# Side-chain replacements in a minibinder against UPF0235 protein CF15_05690

An arginine flanked by glutamates stands near the end of the C-terminal helix of the target, UPF0235 protein CF15_05690 from Thermoproteota. Like any arginine, it has a nonpolar stem and a positively charged tip. The binder is a helical miniprotein of 75 residues.

Target sequence: MEWKGVHAVEEAIRAHIAEGDGYVDIQLYVKPDSSFTGLRMEAGELVFYTEEPPVQGRANASLVRFFSRLFGVSRSMVDIVYGAGSRTKRIRIKGVTADQVLEKLIEALRESEKR

Starting binder sequence: SEEEEEEEEFRSNPLAAQLVAVAILRRKIRRWERRNGRPMSVAEKSAAFDRFEKRFEELRARGMTRAEIERYFLQ

Computed backbone of the complex, before any changes:
């Protein structure tokens, strides 16, 4: 097995987050109309898959629900701050730290890799 | 089952194995920091990461399951 190490994996995930005052932003690409809902790392990018179609805000709602559940915060703490009408999105999670976000992203990625 | 699926992915998917490894190491570091009352230094983390990666790869190459490796490191 070619071992890239925990440094490489953690750094790849960290490259997609930015911490602010009382919040963390996450950079994502969104793929709607998928066979599952979850988070994957593909070619160094964080990709959120959703079963919802990309219409009438359904994919955005799925994204907000997923991350609200993942971080244990209300949906009002999860905003799409850039790219609401595009597949490249930046979301903002209030009430979390960068370390909490990193831990939960690792969990979500592990869960999706079981499939 | 979920457990069987995770073990299969652990064996066959390098990213799945890396994610398991990073999760284990982060838990070991948190345990160390709680015990020692201070954060690990950059140098301490680097040395710990290198030792962990070598040992993790050895155990996985010997055919140990994800569950066995987690028990070995996290006891």
């Amino acid at each position: 097995m070619e071992w890239k190490g925990v440094h490489a994996v953690e750094e790849a995930i960290r490259a997609h987050i930015a911490e602010g005052d009382g919040y963390v932003d996450i950079q994502l690409y969104v793929k709607p109309d998928s066979s599952f809902t979850g988070l994957r790392m593909e070619a160094g990018e964080l990709v959120f898959y959703t079963e919802e179609p990309p219409v009438q805000g359904r994919a955005n709602a799925s994204l907000v629900r997923f991350f609200s559940r993942l971080f244990g915060v209300s949906r009002s703490m999860v905003d799409i701050v850039y790219g609401a009408g595009s597949r490249t999105k930046r979301i903002r999670i209030k009430g979390v730290t960068a370390d909490q976000v990193l831990e939960k992203l690792i969990e979500a990625l592990r869960e999706s890799e079981k499939r | 089952s979920e457990e069987e699926e995770e073990e299969e992915e652990f064996r066959s998917n390098p990213l799945a194995a890396q994610l398991v490894a990073v999760a284990i190491l982060r838990r070991k570091i948190r345990r160390w920091e709680r015990r020692n009352g201070r954060p690990m230094s950059v140098a301490e983390k680097s040395a710990a990461f290198d030792r962990f990666e070598k040992r993790f790869e050895e155990l996985r190459a010997r055919g140990m399951t994800r569950a066995e490796i987690e028990r070995y490191f996290l006891q």

All structures here are computed models, so every effect on binding is a prediction rather than a measurement. Each mutant carries replacements in the binder and is compared with the baseline, the best design up to that point.

## The binder helices and their placement on the target

The mutant p.Arg26Glu/p.Phe49Glu is predicted to bind worse than the starting design. It reverses a charge in helix 2 and puts an acid in place of an aromatic ring in helix 3. Neither it nor the starting design can be placed reliably on the target, so contacts cannot explain the difference.

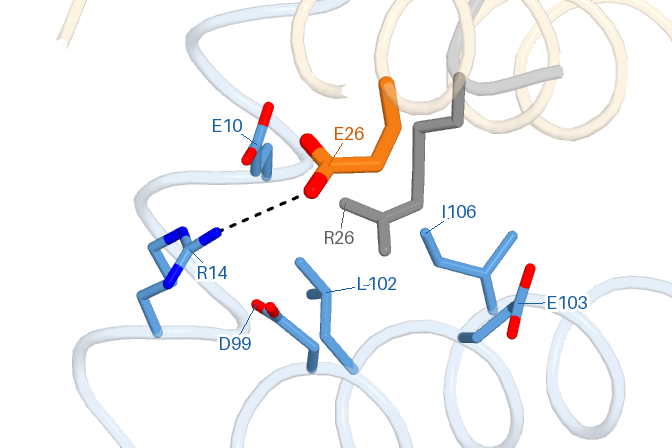
Binder p.Arg26Glu, with the old side chain in gray, the new one in orange, and target residues including Glu10, Asp99 and Glu103 in blue. The close-ups each come from a single predicted structure, whose polar contacts are dashed; only those that persist from model to model count as bonds in the text.

With p.Ala17Ser/p.Gln18Ser, the modelled interaction gets weaker. Adjacent positions in helix 2 become small and polar, and the binder's position stays uncertain.

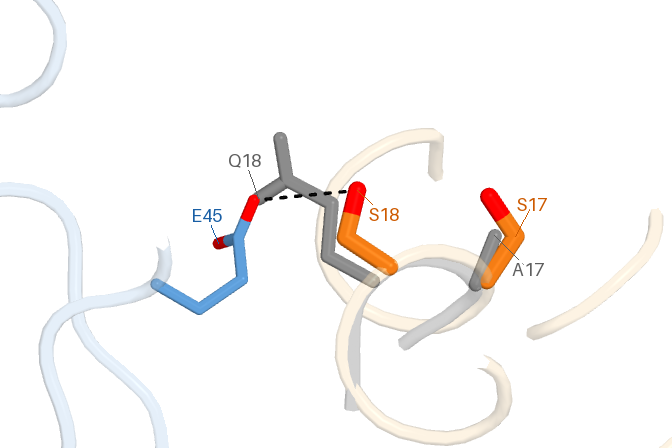
Binder p.Ala17Ser/p.Gln18Ser with target Glu45, the old binder superimposed on the new pose.

The pair p.Val22Leu/p.Ala23Arg also lowers predicted binding. Helix 2 gains bulk and a positive charge, but no dependable binding mode emerges.

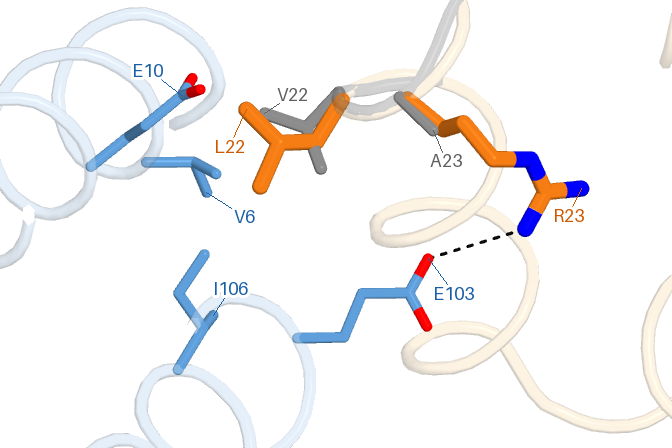
Binder p.Val22Leu/p.Ala23Arg with target Val6, Glu10, Glu103 and Ile106, the old binder superimposed on the new pose.

For p.Arg26His/p.Glu53Tyr/p.Glu70Lys, the prediction is weaker binding. Charges change on helices 2, 3 and 4 together, and the complex is too poorly defined to separate their effects.

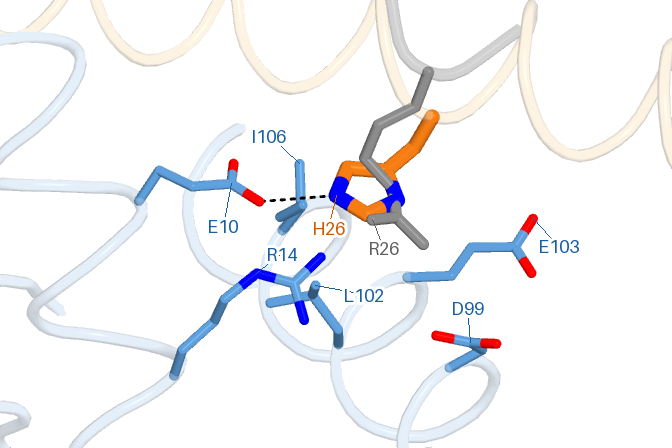
Binder p.Arg26His with target residues including Arg14, Asp99 and Glu103.

The mutant p.Glu5Trp/p.Glu6Tyr/p.Gln18Asp is predicted to bind worse. Aromatic rings replace acids in helix 1 and an acid enters helix 2, without settling where the binder sits.

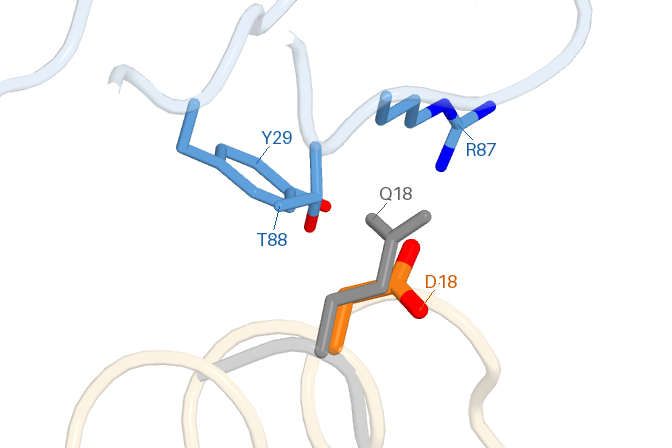
Binder p.Gln18Asp with target Tyr29, Arg87 and Thr88, the old binder superimposed on the new pose.

Introducing p.Gln18Met/p.Phe49Trp weakens the modelled interaction. A less polar side chain in helix 2 and a larger ring in helix 3 leave the interface unresolved.

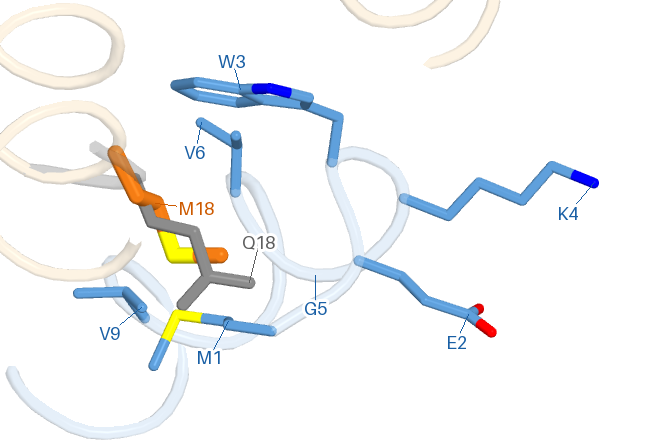
Binder p.Gln18Met with target residues including Trp3, Gly5, Val6 and Val9.

With p.Glu6Ile/p.Ala23Leu/p.Arg30Gln, predicted binding is again worse. Helices 1 and 2 lose charges and gain aliphatic surface, but there are no trustworthy contacts to interpret. The starting design remains the baseline.

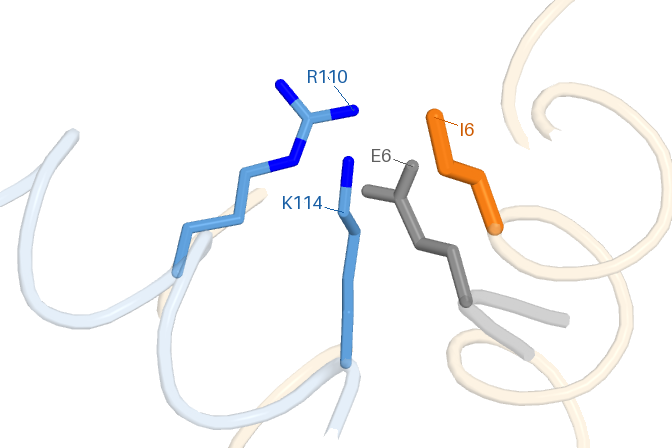
Binder p.Glu6Ile with target Arg110 and Lys114.

The mutant p.Phe49Ala/p.Arg60Lys is predicted to bind better and becomes the baseline. The binder now takes a well-defined position, with Ala49 of helix 3 against target His7, while Lys60 makes no persistent contact with the target. A small residue at position 49 may let the helix approach more closely, which would fit the poorer results of the mutants carrying glutamate or tryptophan there. Neither replacement is tested alone, however.

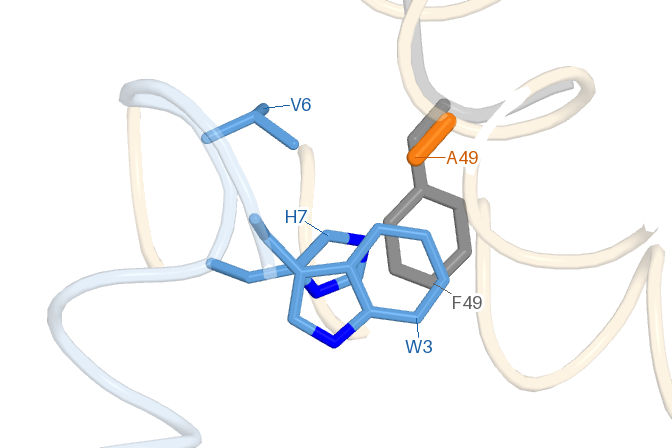
Binder p.Phe49Ala with target Trp3, Val6 and His7.

## Helix 2 and the target surface from Val6 to Arg110

The single replacement p.Gln18Tyr makes the modelled interaction much weaker. In the baseline, binder Gln18 rests against target Val9, whereas with tyrosine the binder has no reliable placement. The rigid ring is probably too bulky for a site that accommodates a flexible chain.

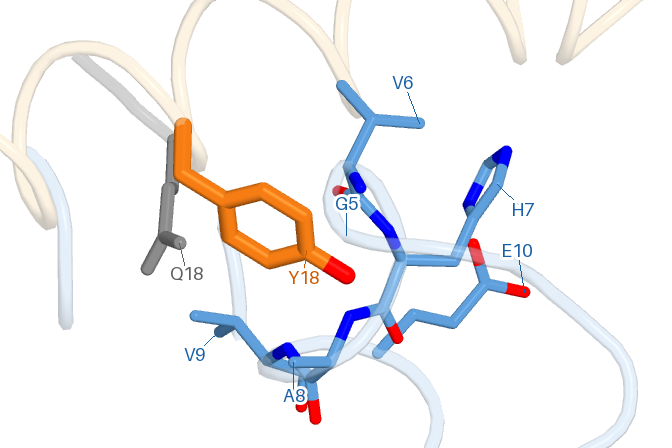
Binder p.Gln18Tyr with target Gly5 through Glu10, the mutant superimposed on the earlier design's pose.

Predicted binding is also far worse for p.Leu19Val. Binder Leu19 lies against target Leu109, Arg110 and Glu113, and the defined binding mode disappears with valine. Both side chains are nonpolar, so shape is the likely cause: valine has less reach, and its branch next to the backbone suits a helix less well.

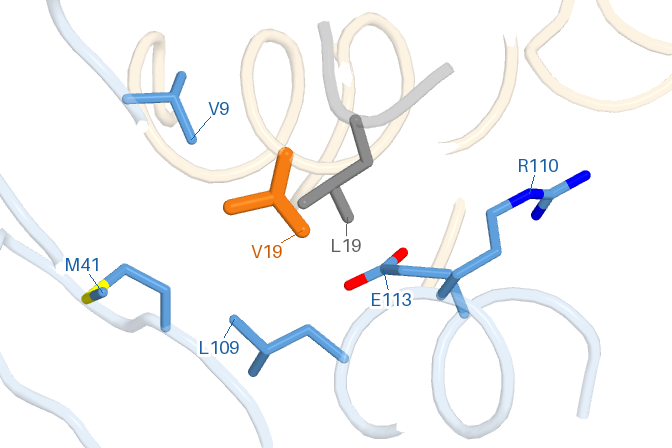
Binder p.Leu19Val with target Val9, Met41, Leu109, Arg110 and Glu113.

With p.Ala16Phe/p.Val22Leu, the modelled interaction gets stronger, and both replacements enter the baseline. Binder Ala16 only grazes target Glu113, whereas Phe16 lies along Arg110, Glu113 and Lys114, whose nonpolar stems can support a ring. Binder Leu22 keeps valine's contact with target Val6 and extends to Val9, Glu10 and Ile106.

The added packing apparently outweighs a lost salt bridge between binder Arg26 and target Glu10. Neither replacement can take sole credit, and Leu22 brings no predicted gain in its earlier pairing with Arg23.

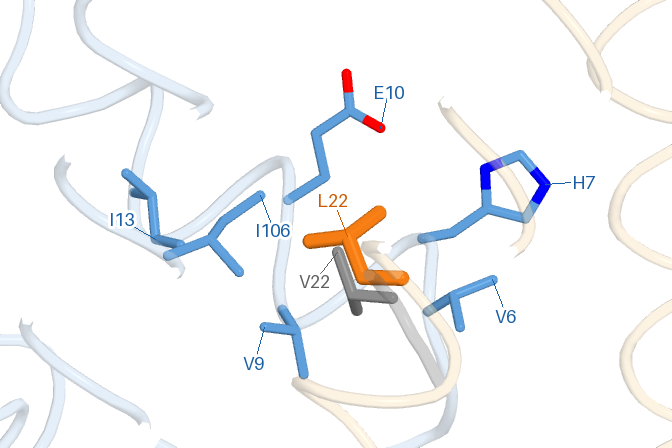
Binder p.Val22Leu with target residues including Val6, Val9, Glu10 and Ile106.

The mutant p.Glu9Lys/p.Leu19Ala is predicted to bind far worse. In the baseline, binder Glu9 touches target Lys114 and the like-charged Glu113, while binder Leu19 contacts target Leu109 and Arg110. Lysine might be expected to ease the repulsion from Glu113, yet the mutant cannot be positioned with confidence. Shortening Leu19 is a plausible cause, given the valine result, although the charge reversal may contribute.

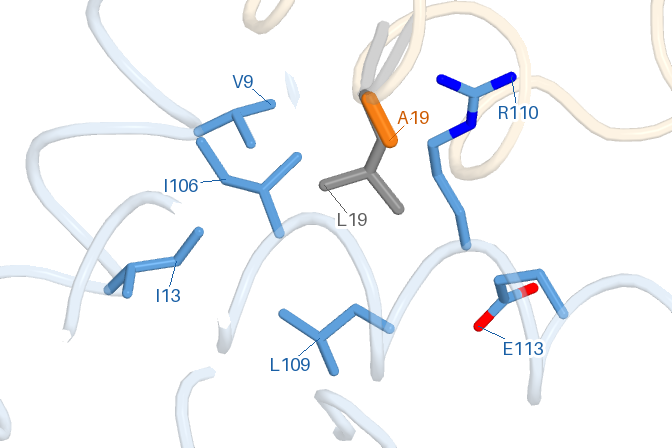
Binder p.Leu19Ala with target residues including Ile106, Leu109 and Arg110, the mutant superimposed on the earlier design's pose.

The single replacement p.Val20Thr makes the modelled interaction much stronger and is carried forward. Binder Val20 simply rests against target Arg110. Threonine has nearly the same shape but exchanges a methyl for a hydroxyl, and it forms a hydrogen bond with that arginine. Elsewhere, binder Leu19 gains contact with target Ile106, and binder Glu9 no longer holds its charge close to target Glu113. The gain probably reflects both a polar partner for Arg110 and a small adjustment of the fit.

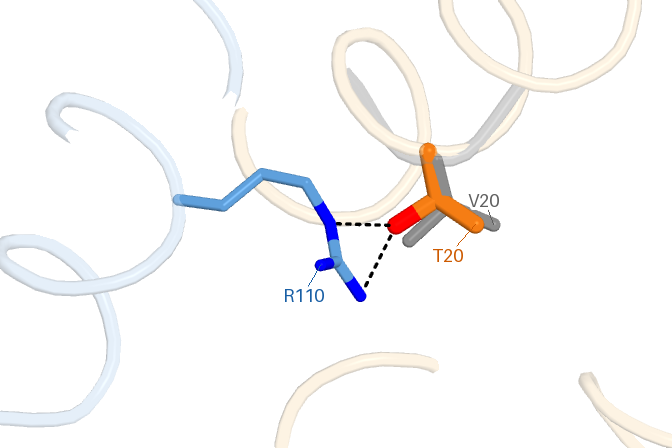
Binder p.Val20Thr with target Arg110.

## The nonpolar patch and its charged rim

For p.Glu6Ser/p.Leu22Ile/p.Glu53Asp, predicted binding is much worse. Binder Glu6 in helix 1 forms salt bridges with target Arg110 and Lys114, while the short, neutral Ser6 hardly reaches Lys114. Binder Ile22 retains target Val6, Val9 and Ile106 but loses Glu10, and binder Leu19 parts from target Val9.

There are local gains: binder Asp53 keeps the contact with target Gly5 and adds a hydrogen bond to the backbone of Val6, a residue that binder Leu25 and Phe52 now also touch. The lost salt bridges and altered packing may outweigh these, but their shares cannot be separated.

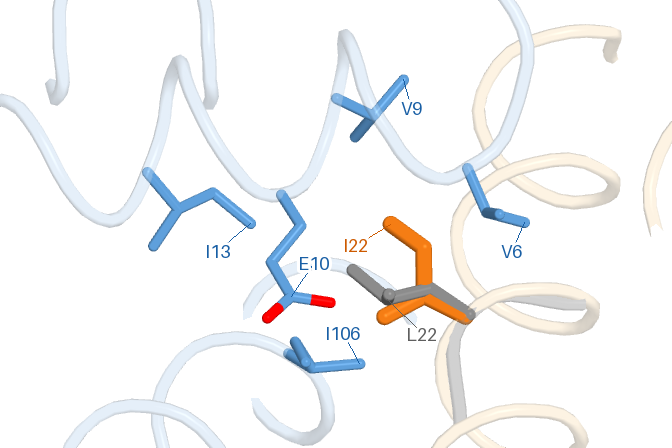
Binder p.Leu22Ile with target Val6, Val9, Glu10, Ile13 and Ile106.

On its own, p.Gln18Leu leaves the modelled interaction essentially unchanged, and the baseline stands. Binder Leu18 keeps glutamine's contacts with target Gly5 and Val9 and adds Val6. The position seems to tolerate a medium-sized nonpolar chain, with no evident benefit from the extra contact.

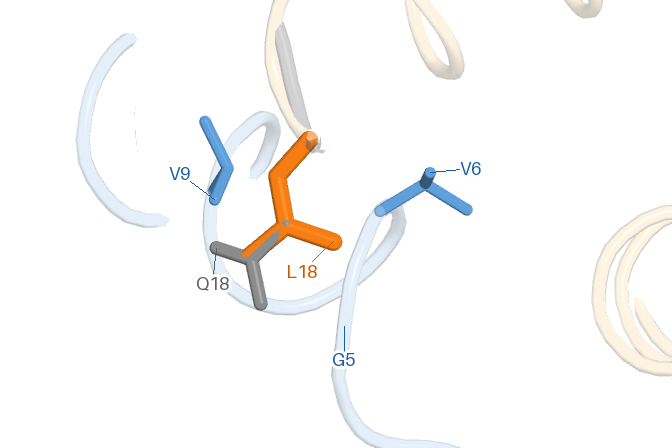
Binder p.Gln18Leu with target Gly5, Val6 and Val9.

The combination p.Gln18Leu/p.Ala23Gln/p.Glu53Asp is predicted to bind better and becomes the baseline. Binder Ala23 only brushes target Ile106, whereas the longer Gln23 lies against it and hydrogen-bonds to Arg110. Binder Leu18 adds target Trp3 to the existing contacts with Gly5 and Val9, and binder Asp53 again bonds to the target Val6 backbone. Binder Arg26 gains a salt bridge with target Glu103 and binder Phe52 meets target Val6, although binder Leu22 loses target Val9.

Because Leu18 alone is neutral, the gain likely involves Gln23, Asp53 or their interplay with it. Glutamine offers both a stem for packing and an amide that can accept a hydrogen bond from arginine. The arginine and leucine tried earlier at position 23, in other combinations, have no such acceptor.

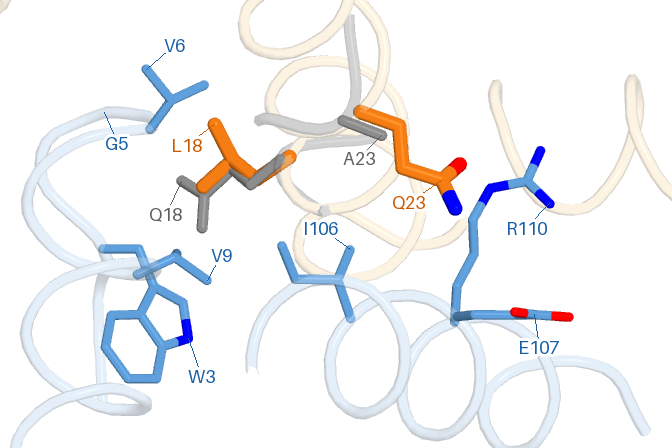
Binder p.Gln18Leu/p.Ala23Gln with target residues including Trp3, Val9, Ile106 and Arg110.

With p.Glu6Tyr/p.Phe16Trp, the modelled interaction gets weaker. Binder Tyr6 still touches target Lys114 but gives up the salt bridges to Arg110 and Lys114, and binder Glu9 loses contact with target Glu113. Binder Trp16 keeps phenylalanine's partners and adds a hydrogen bond to the target Arg110 backbone. Like-charge pairings also disappear, between binder Glu6 and target Glu111 and between binder Arg66 and target Arg110.

These benefits appear too small to offset the losses. Every mutant that replaces Glu6 is predicted to bind worse, which suggests that the acid matters, although it is never changed alone.

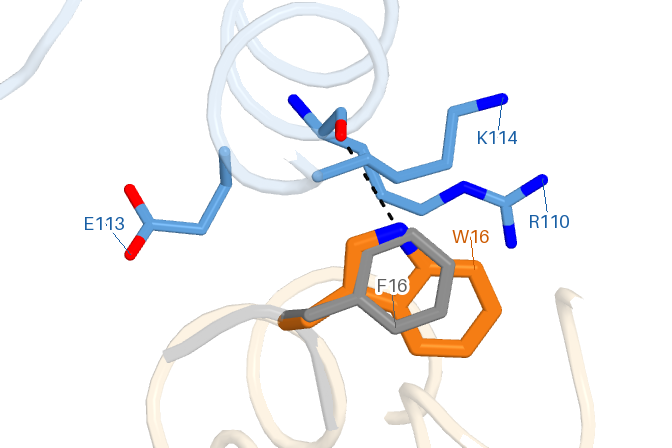
Binder p.Phe16Trp with target Arg110, Glu113 and Lys114.

## The interface as a whole

The best design overall carries p.Ala16Phe/p.Gln18Leu/p.Val20Thr/p.Val22Leu/p.Ala23Gln/p.Phe49Ala/p.Glu53Asp/p.Arg60Lys. It is predicted to bind far better than the starting design, and its interface is modelled with confidence.

Final binder sequence: SEEEEEEEEFRSNPLFALLTALQILRRKIRRWERRNGRPMSVAEKSAAADRFDKRFEELKARGMTRAEIERYFLQ

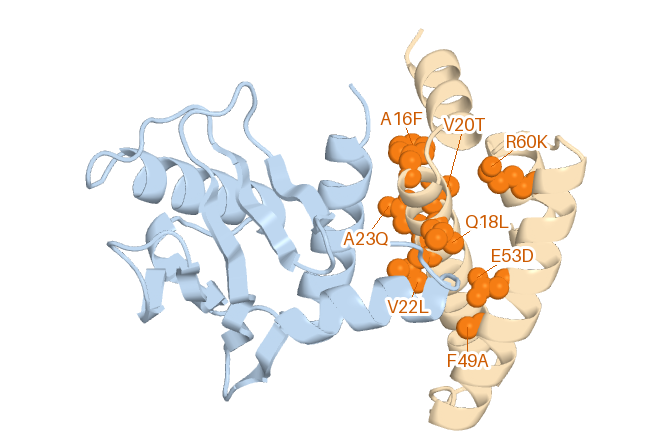
The final complex, with the target in pale blue, the binder in pale orange, and side chains that differ from the start as orange spheres.

The predictions favor a binder whose helix 2 covers the target's nonpolar patch with leucines: Leu19 against target Val9, Leu109 and Arg110, and Leu22 against target Val6, Glu10 and Ile106. Position 18 accepts glutamine or leucine. They also favor polar partners for target Arg110. The evidence is clearest for the hydroxyl of binder Thr20, while the amide of Gln23, the acid of Glu6 and the neighboring ring of Phe16 are supported only by combined replacements.

At the edges, the favored model pairs binder Arg26 with target Asp99 and Glu103, and binder Arg30 with Glu103. Helix 3 meets target Gly5 and Val6 through Phe52 and Asp53, and a small residue appears preferable at position 49. The changes to avoid, by these predictions, are shortening Leu19, placing a bulky ring such as tyrosine at position 18 and, less certainly, removing the negative charge at position 6.